Substitutions in a minibinder against a DUF493 domain-containing protein

The target was a DUF493 domain-containing protein from Ceratopteris richardii, or possibly one domain of it.

Target sequence: MANGVDRSVEIIEGPEPGYFEVHVRCPKRPTVVELVIIAVERMSSRLYSLNLSMEPSISLSVVAKKAEGRTSEDLAILHDMLKALIDVP

Starting binder sequence: SYTYIYLLRPDANLAVLRKAFREIFDNPPEPGGEVEVEVDGRRYRLRVGADGRYPPSEDDEANFVIRAIPLP

This is the structural model for those sequences.
């Protein structure tokens, strides 16, 4: 399973209402960080923090608050979109 | 190597933030260093801190701070 652990997306809601965390790990690619942030921003009324490391691969964590009207189903859509984004070679 | 932590105020300038990501990705600064980016003809100088305290940005229009924390 050569690629099973180095490409992952996890979205965790809470603990506070409306808050969510996005955790992305993938091979080092310059545009991936920008695209992830744009996608998360579309689901969010506010971004609070981003943690980025690039060694040996990209590990990005974003803490944000859902925009009004967004639901857990929207976050499931976000998860699938981010997974497709990082699965591109 | 470092983890770069960006802490955003409610009015954080996201265009500046995205440019800072690109600059740090291309040229990772040491703790205590600076990152300079240009957005819409204006240059921003962003300090990269090393401690657990987050001083205000010296550039009020950016409205976020950056820390470099050593990787475990």
């Amino acid at each position: 399973m050569a690629n099973g652990v180095d490409r992952s997306v996890e979205i965790i809601e809470g603990p506070e209402p409306g808050y969510f965390e996005v955790h992305v790990r993938c091979p080092k690619r310059p545009t991936v960080v920008e695209l992830v942030i744009i996608a998360v921003e579309r689901m969010s009324s506010r971004l609070y923090s981003l943690n980025l490391s690039m060694e040996p691969s990209i590990s990005l964590s974003v803490v944000a608050k859902k925009a009004e009207g967004r639901t857990s189903e929207d976050l499931a859509i976000l998860h699938d979109m981010l997974k497709a984004l990082i699965d591109v070679p | 190597s470092y983890t770069y932590i960006y802490l955003l105020r409610p009015d954080a300038n996201l265009a500046v933030l995205r440019k800072a990501f690109r600059e740090i990705f291309d040229n990772p600064p040491e703790p205590g260093g600076e990152v300079e980016v240009e957005v819409d003809g204006r240059r921003y100088r962003l300090r990269v801190g090393a401690d657990g305290r987050y001083p205000p940005s010296e550039d009020d229009e950016a409205n976020f701070v950056i820390r470099a924390i050593p990787l475990p």

All structures and binding effects described here were inferred by computation, not measured.

The first variant, Y6F, was predicted to be a far better binder than the starting design. In the binder's first strand, Tyr6 had hydrogen-bonded backbone to backbone with target Leu50 and rested against that residue, and Phe6 did the same. The contacts therefore did not explain the gain, though a ring without a hydroxyl may have been easier to bury beside a leucine. This variant became the working design.

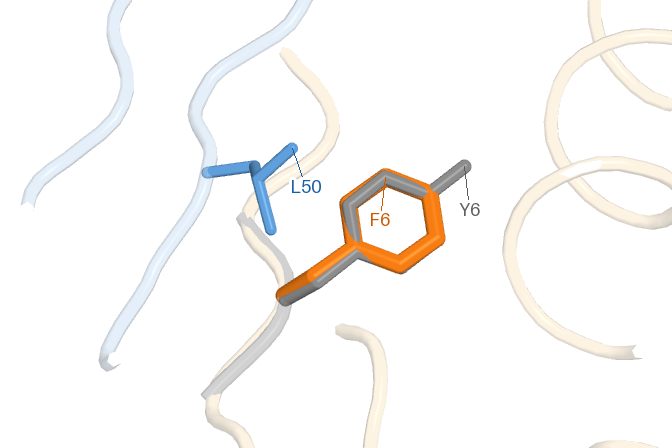
Y6F beside target Leu50, with the old side chain in gray, the new one in orange and the target in blue. Dashes in these pictures mark polar contacts in a single prediction; the text follows the consensus of the predictions, so the two can differ.

F6N, placed in the working design, shifted predicted binding sharply for the worse. Phe6 had lain against target Leu50, whereas with asparagine the binder could not be placed reliably on the target. A small polar amide was probably a poor substitute for the ring in this hydrophobic spot, and Phe6 stayed.

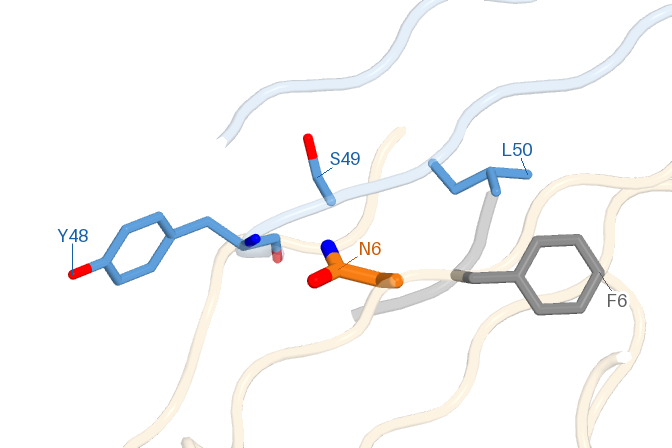
F6N, with target Tyr48, Ser49 and Leu50.

The F25V variant was expected to keep about the same affinity. Phe25, in the binder's first helix, had contacted target Lys28, Arg29, Pro30 and Met54. Valine gave up Arg29 and picked up Ile58, while binder Leu17, Arg18 and Phe21 gained contacts with target Leu50, Ile37 and Leu60, respectively. Those additions may have offset the loss of the ring, but the substitution was not carried forward.

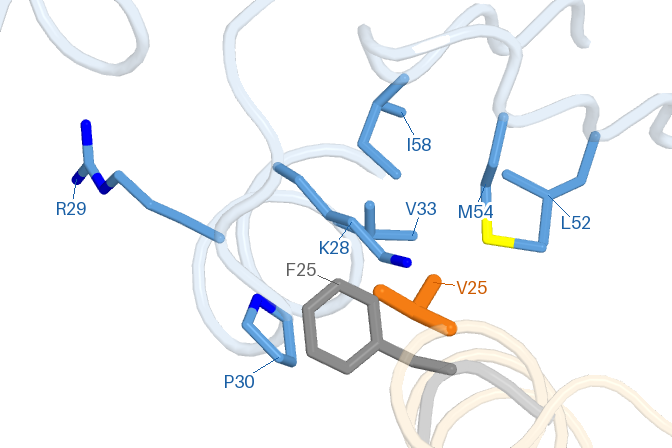
F25V among target Lys28, Arg29, Pro30, Met54 and Ile58.

Much weaker binding was computed for F21Y. From the first helix, binder Phe21 had reached a hydrophobic patch of target Val33, Ile37, Leu50 and Leu52. Tyrosine kept Val33 and Ile37 and hydrogen-bonded to the backbone of target Glu34, but lost both leucines, and binder Arg18 came away from target Ile38. Satisfying the hydroxyl apparently cost more in nonpolar packing than the bond returned, so the working design was unchanged.

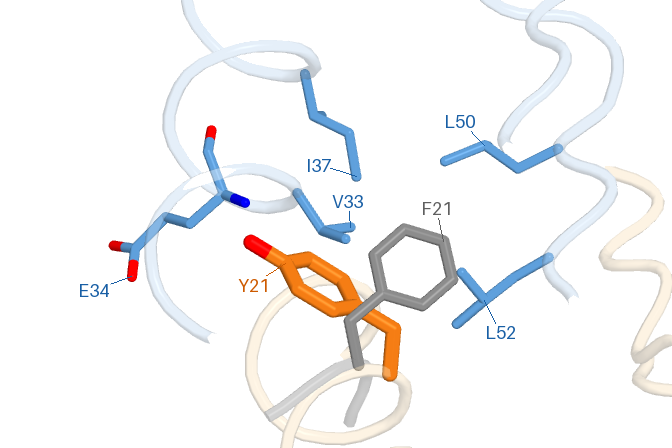
F21Y, with target Val33, Glu34, Ile37, Leu50 and Leu52.

The L71E variant's modelled grip on the target was hardly tighter or looser than before. Leu71, in a loop near the binder's C terminus, had only grazed target Ser53 and Glu55. Glutamate hydrogen-bonded to Ser53, and binder Arg18 gained a contact with target Ile37. A peripheral hydrogen bond competes with water, which may be why this one bought nothing. Leucine was retained.

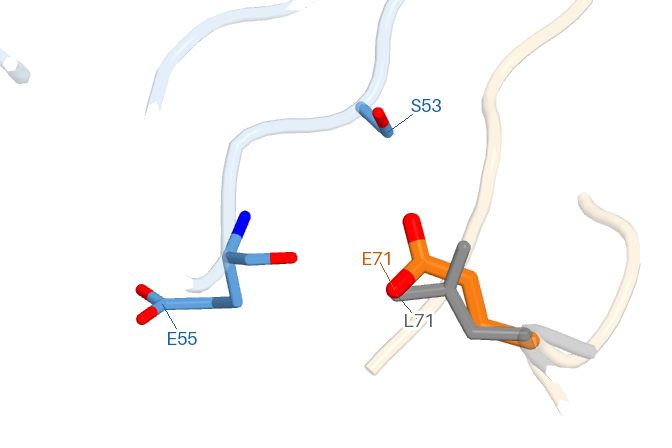
L71E near target Ser53 and Glu55.

According to the model, F21R probably lowered affinity a great deal, and it was dropped. Binder Phe21 had been seated on target Val33, Ile37, Leu50 and Leu52, but the arginine variant gave no dependable bound arrangement. The likely difficulty was burying a charged guanidinium group among those nonpolar side chains.

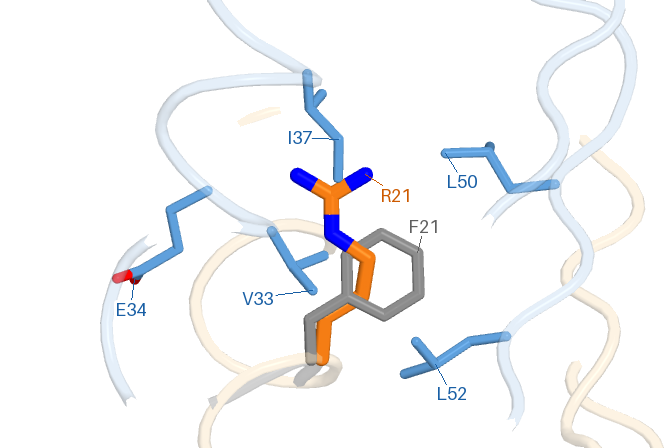
F21R superimposed on the earlier design's pose, with target Val33, Glu34, Ile37, Leu50 and Leu52.

E61D left the binder about on par with the working design in predicted binding. Neither glutamate nor aspartate at this binder loop position made lasting contact with the target, although binder Leu71 settled against target Ser53 in the variant. Shortening a side chain outside the interface while keeping its charge seemed to matter little, and Glu61 stayed.

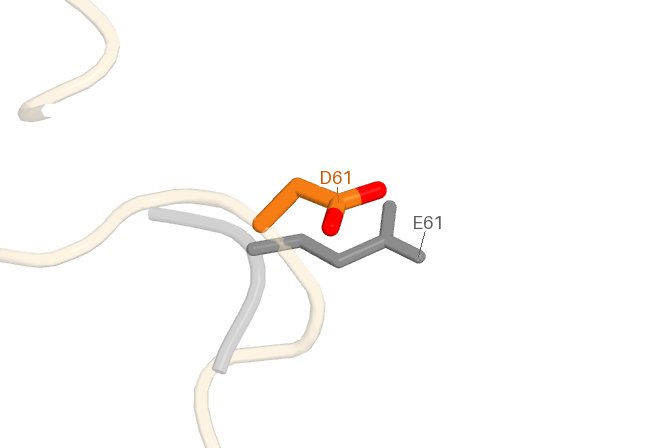
E61D, with no target residue near enough to be drawn.

Introducing L7I left computed binding roughly where it was. In the first strand, binder Leu7 had brushed target Tyr48, and isoleucine brushed both Tyr48 and Ser49. Such glancing contact presumably gave the target little means of telling the isomers apart. The working design kept leucine.

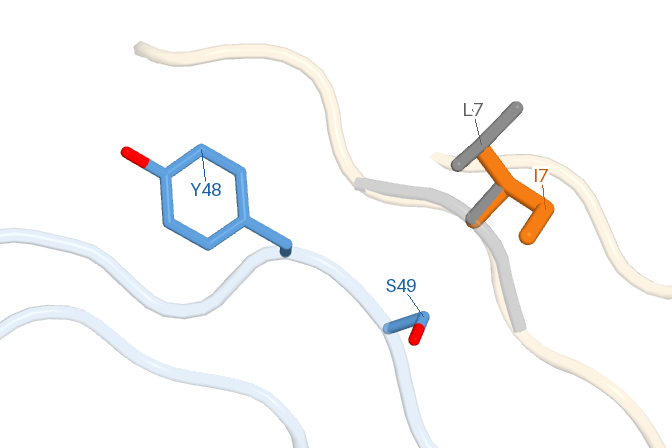
L7I alongside target Tyr48 and Ser49.

The T3W variant was predicted to lose affinity and was set aside. Thr3, early in the binder's first strand, had made only light contact with target Asn51, Leu52 and Ser53. Tryptophan pressed against these and also reached target Ser59, so more contact did not mean a better design. One possibility is that the strand was better served by a compact, beta-branched residue, a type that favors extended backbone.

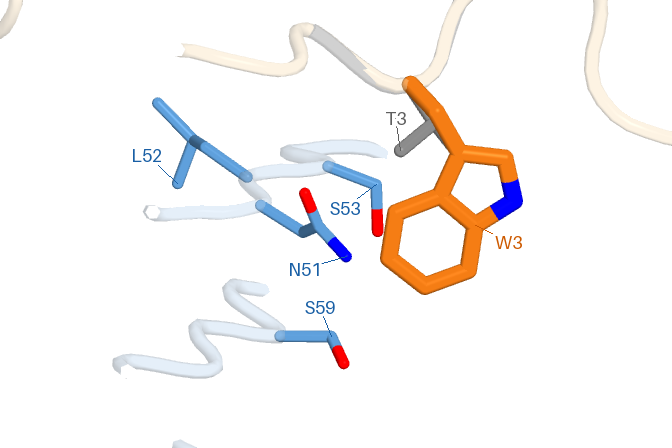
T3W, with target Asn51, Leu52, Ser53 and Ser59.

For F21W, the calculation gave far weaker binding. Tryptophan in the binder's helix retained the phenylalanine's contacts with target Val33 and Leu52 but lost Ile37 and Leu50, and binder Leu8 also parted from target Leu50. The indole was probably too large for the patch and disturbed the packing around it. It was not adopted.

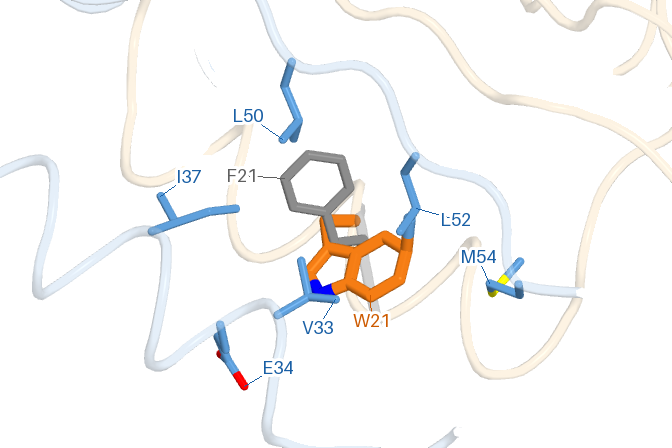
F21W among target Val33, Glu34, Ile37, Leu50, Leu52 and Met54.

With T3I, the predicted hold on the target was about as firm as before. Like threonine, isoleucine only skimmed target Asn51, Leu52 and Ser53, while binder Ile5 lost its contact with Asn51. Both residues are beta-branched, so the result suggested that shape mattered more at this strand position than the hydroxyl did. Thr3 remained.

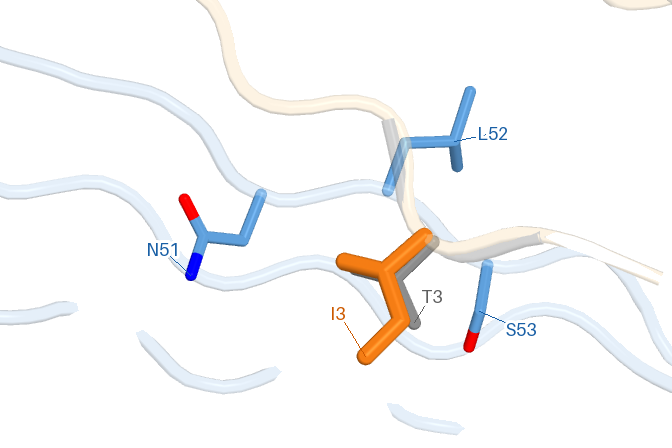
T3I beside target Asn51, Leu52 and Ser53.

The model indicated that Y4I lowered affinity substantially. Tyr4, in the binder's first strand, had formed a main-chain hydrogen bond with target Leu52 and leaned on target Met54. Isoleucine preserved the bond but lost the methionine contact. Aromatic rings associate well with methionine, and a shorter aliphatic side chain apparently could not stand in, so Tyr4 was kept.

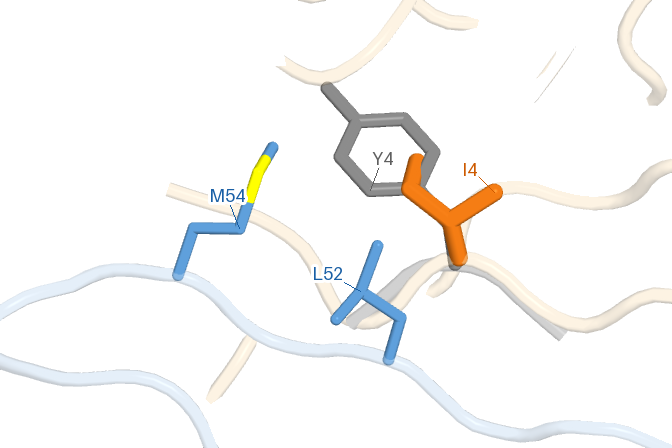
Y4I, with target Leu52 and Met54.

F6W made the binder inferior to the working design in predicted binding. Tryptophan maintained the backbone hydrogen bond and the packing that binder Phe6 had with target Leu50, and added target Leu52. No lost contact accounted for the decline. Taken with tyrosine and asparagine, it suggested a site suited to a nonpolar ring no larger than phenylalanine, which stayed in place.

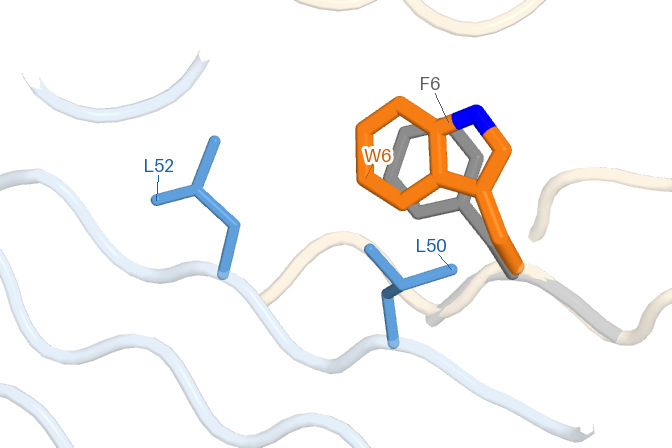
F6W next to target Leu50 and Leu52.

In the working design, T3Y shifted modelled binding unfavorably. The light contacts of binder Thr3 with target Asn51, Leu52 and Ser53 gave way to firmer contact with Ser53 alone, and binder Ile5 lost its hold on Asn51. As with tryptophan, a bulky aromatic seemed to fit this part of the strand less well than threonine or isoleucine. The variant went no further.

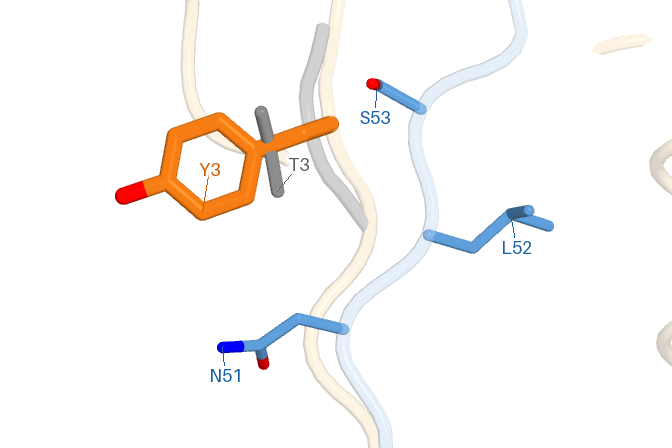
T3Y, with target Asn51, Leu52 and Ser53.

The A68N variant was expected to lose affinity. Position 68 lay in the binder's fourth strand, and neither residue there engaged the target consistently, so the contacts offered no explanation. Asparagine might have acted indirectly by unsettling the binder's own sheet. Alanine was retained.

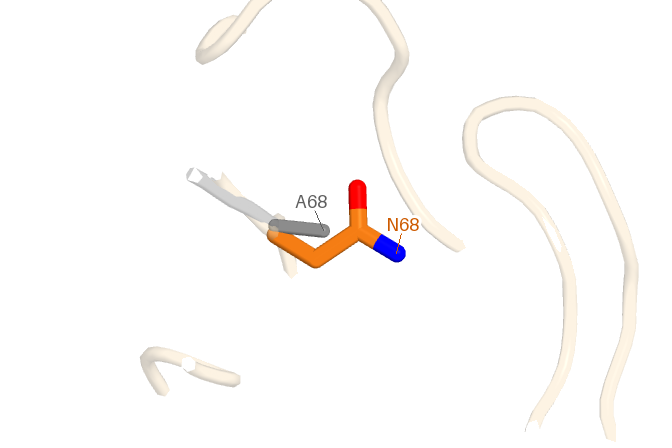
A68N, with no target residue close enough to show.

Computed binding for Y4N was much weaker, and the substitution was discarded. Asparagine held the binder strand's backbone hydrogen bond to target Leu52 but gave up the tyrosine's contact with target Met54. A polar and a nonpolar replacement had now behaved alike, which pointed to the reach and flat face of the ring as the useful features.

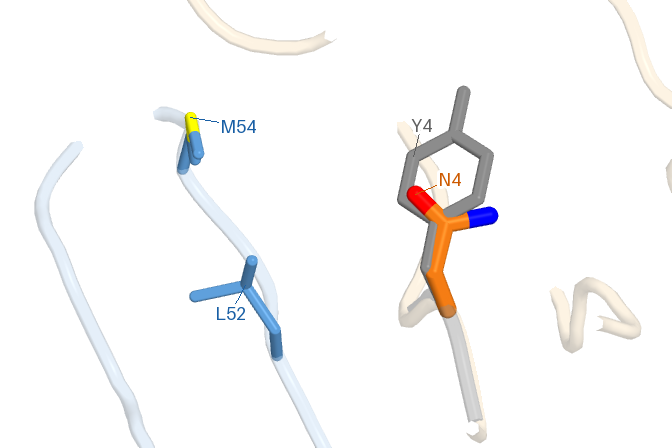
Y4N near target Leu52 and Met54.

The F21L variant's predicted grip was tighter than before. Where binder Phe21 had touched target Val33, Ile37, Leu50 and Leu52, leucine touched Val33 and Leu50. Elsewhere, binder Leu71 gained contact with target Ser53, and binder Ile5 lost contact with target Asn51. The contacts alone did not show why this helped, but a smaller nonpolar side chain may have let the helix sit more comfortably, consistent with the poor showing of tyrosine, tryptophan and arginine. The working design now carried Y6F/F21L.

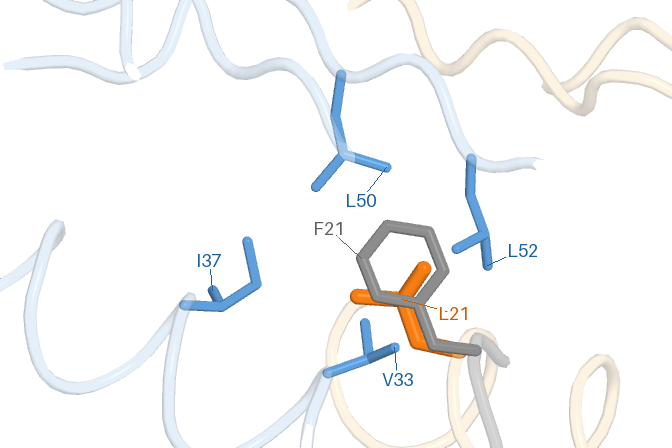
F21L among target Val33, Ile37, Leu50 and Leu52.

Per the model, I5Q probably raised affinity. Ile5, in the binder's first strand, was by then making only faint contact with target Leu50 and Asn51, whereas glutamine lay squarely against Asn51. A longer, polar side chain plausibly made a better neighbor for that amide, although no hydrogen bond between them was identified. The substitution was kept, giving Y6F/I5Q/F21L.

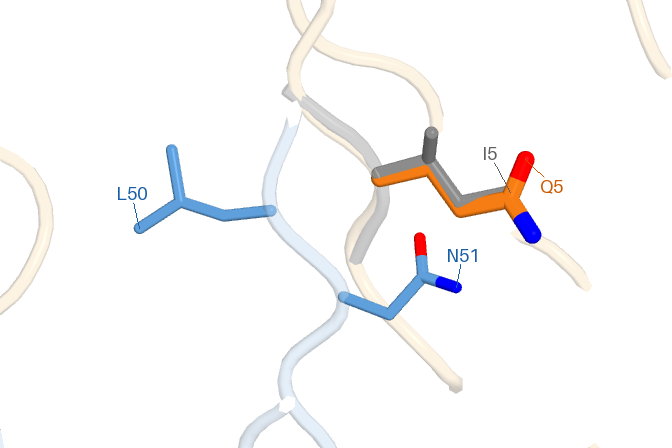
I5Q beside target Leu50 and Asn51.

L21K was predicted to make the binder far inferior to the working design. With Gln5 present, binder Leu21 had rested on target Val33 and Ile37, but with lysine no convincing complex emerged. As with arginine, placing a charge on this hydrophobic patch was the probable cause, and leucine stayed.

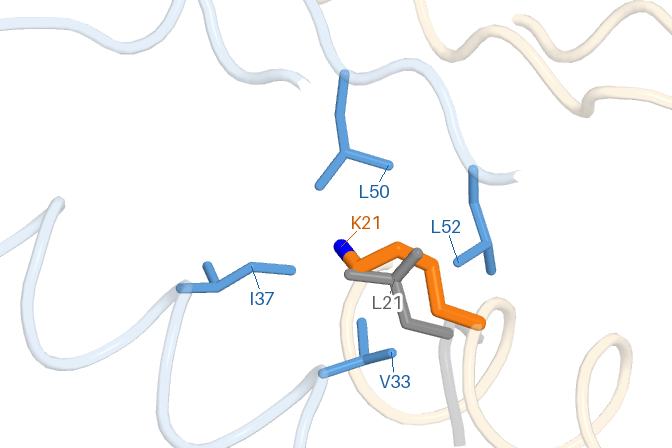
L21K, with target Val33, Ile37, Leu50 and Leu52.

The best design overall was I5Q/Y6F/F21L, which had a confidently modelled interface and was predicted to bind far better than the starting design.

Final binder sequence: SYTYQFLLRPDANLAVLRKALREIFDNPPEPGGEVEVEVDGRRYRLRVGADGRYPPSEDDEANFVIRAIPLP

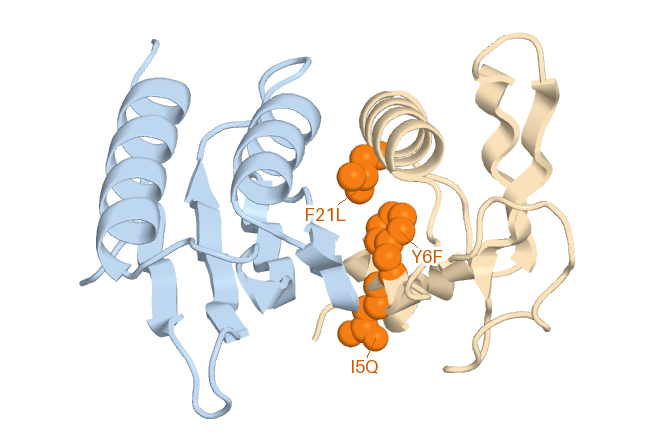
The whole final complex, with the target in pale blue, the binder in pale orange and the side chains changed by I5Q/Y6F/F21L as orange spheres.

Taken together, the predictions favored a binder that paired its first strand with the target, through backbone hydrogen bonds from binder Tyr4, Phe6 and Leu8 to target Leu52, Leu50 and Tyr48, respectively. Along that strand they preferred an aromatic ring at position 4 for target Met54, glutamine over isoleucine at position 5 for target Asn51, and phenylalanine at position 6 for target Leu50. In the binder's helix, position 21 did best with a medium-sized nonpolar side chain, leucine, facing the patch around target Val33 and Ile37, while position 25 accepted phenylalanine or valine. Binder Arg18 and Arg22 formed salt bridges with target Glu41 and Glu34 in the final model, though no variant tested their contribution.

The predictions disfavored charge, a hydroxyl or extra bulk at binder position 21, polar groups or a larger ring at position 6, loss of the ring at position 4, large aromatics at position 3, and asparagine at position 68. The substitutions tried at positions 7, 61 and 71 made little difference. In these models, a well-fitted nonpolar side chain at the center of the interface appeared to count for more than added bulk or an extra hydrogen bond.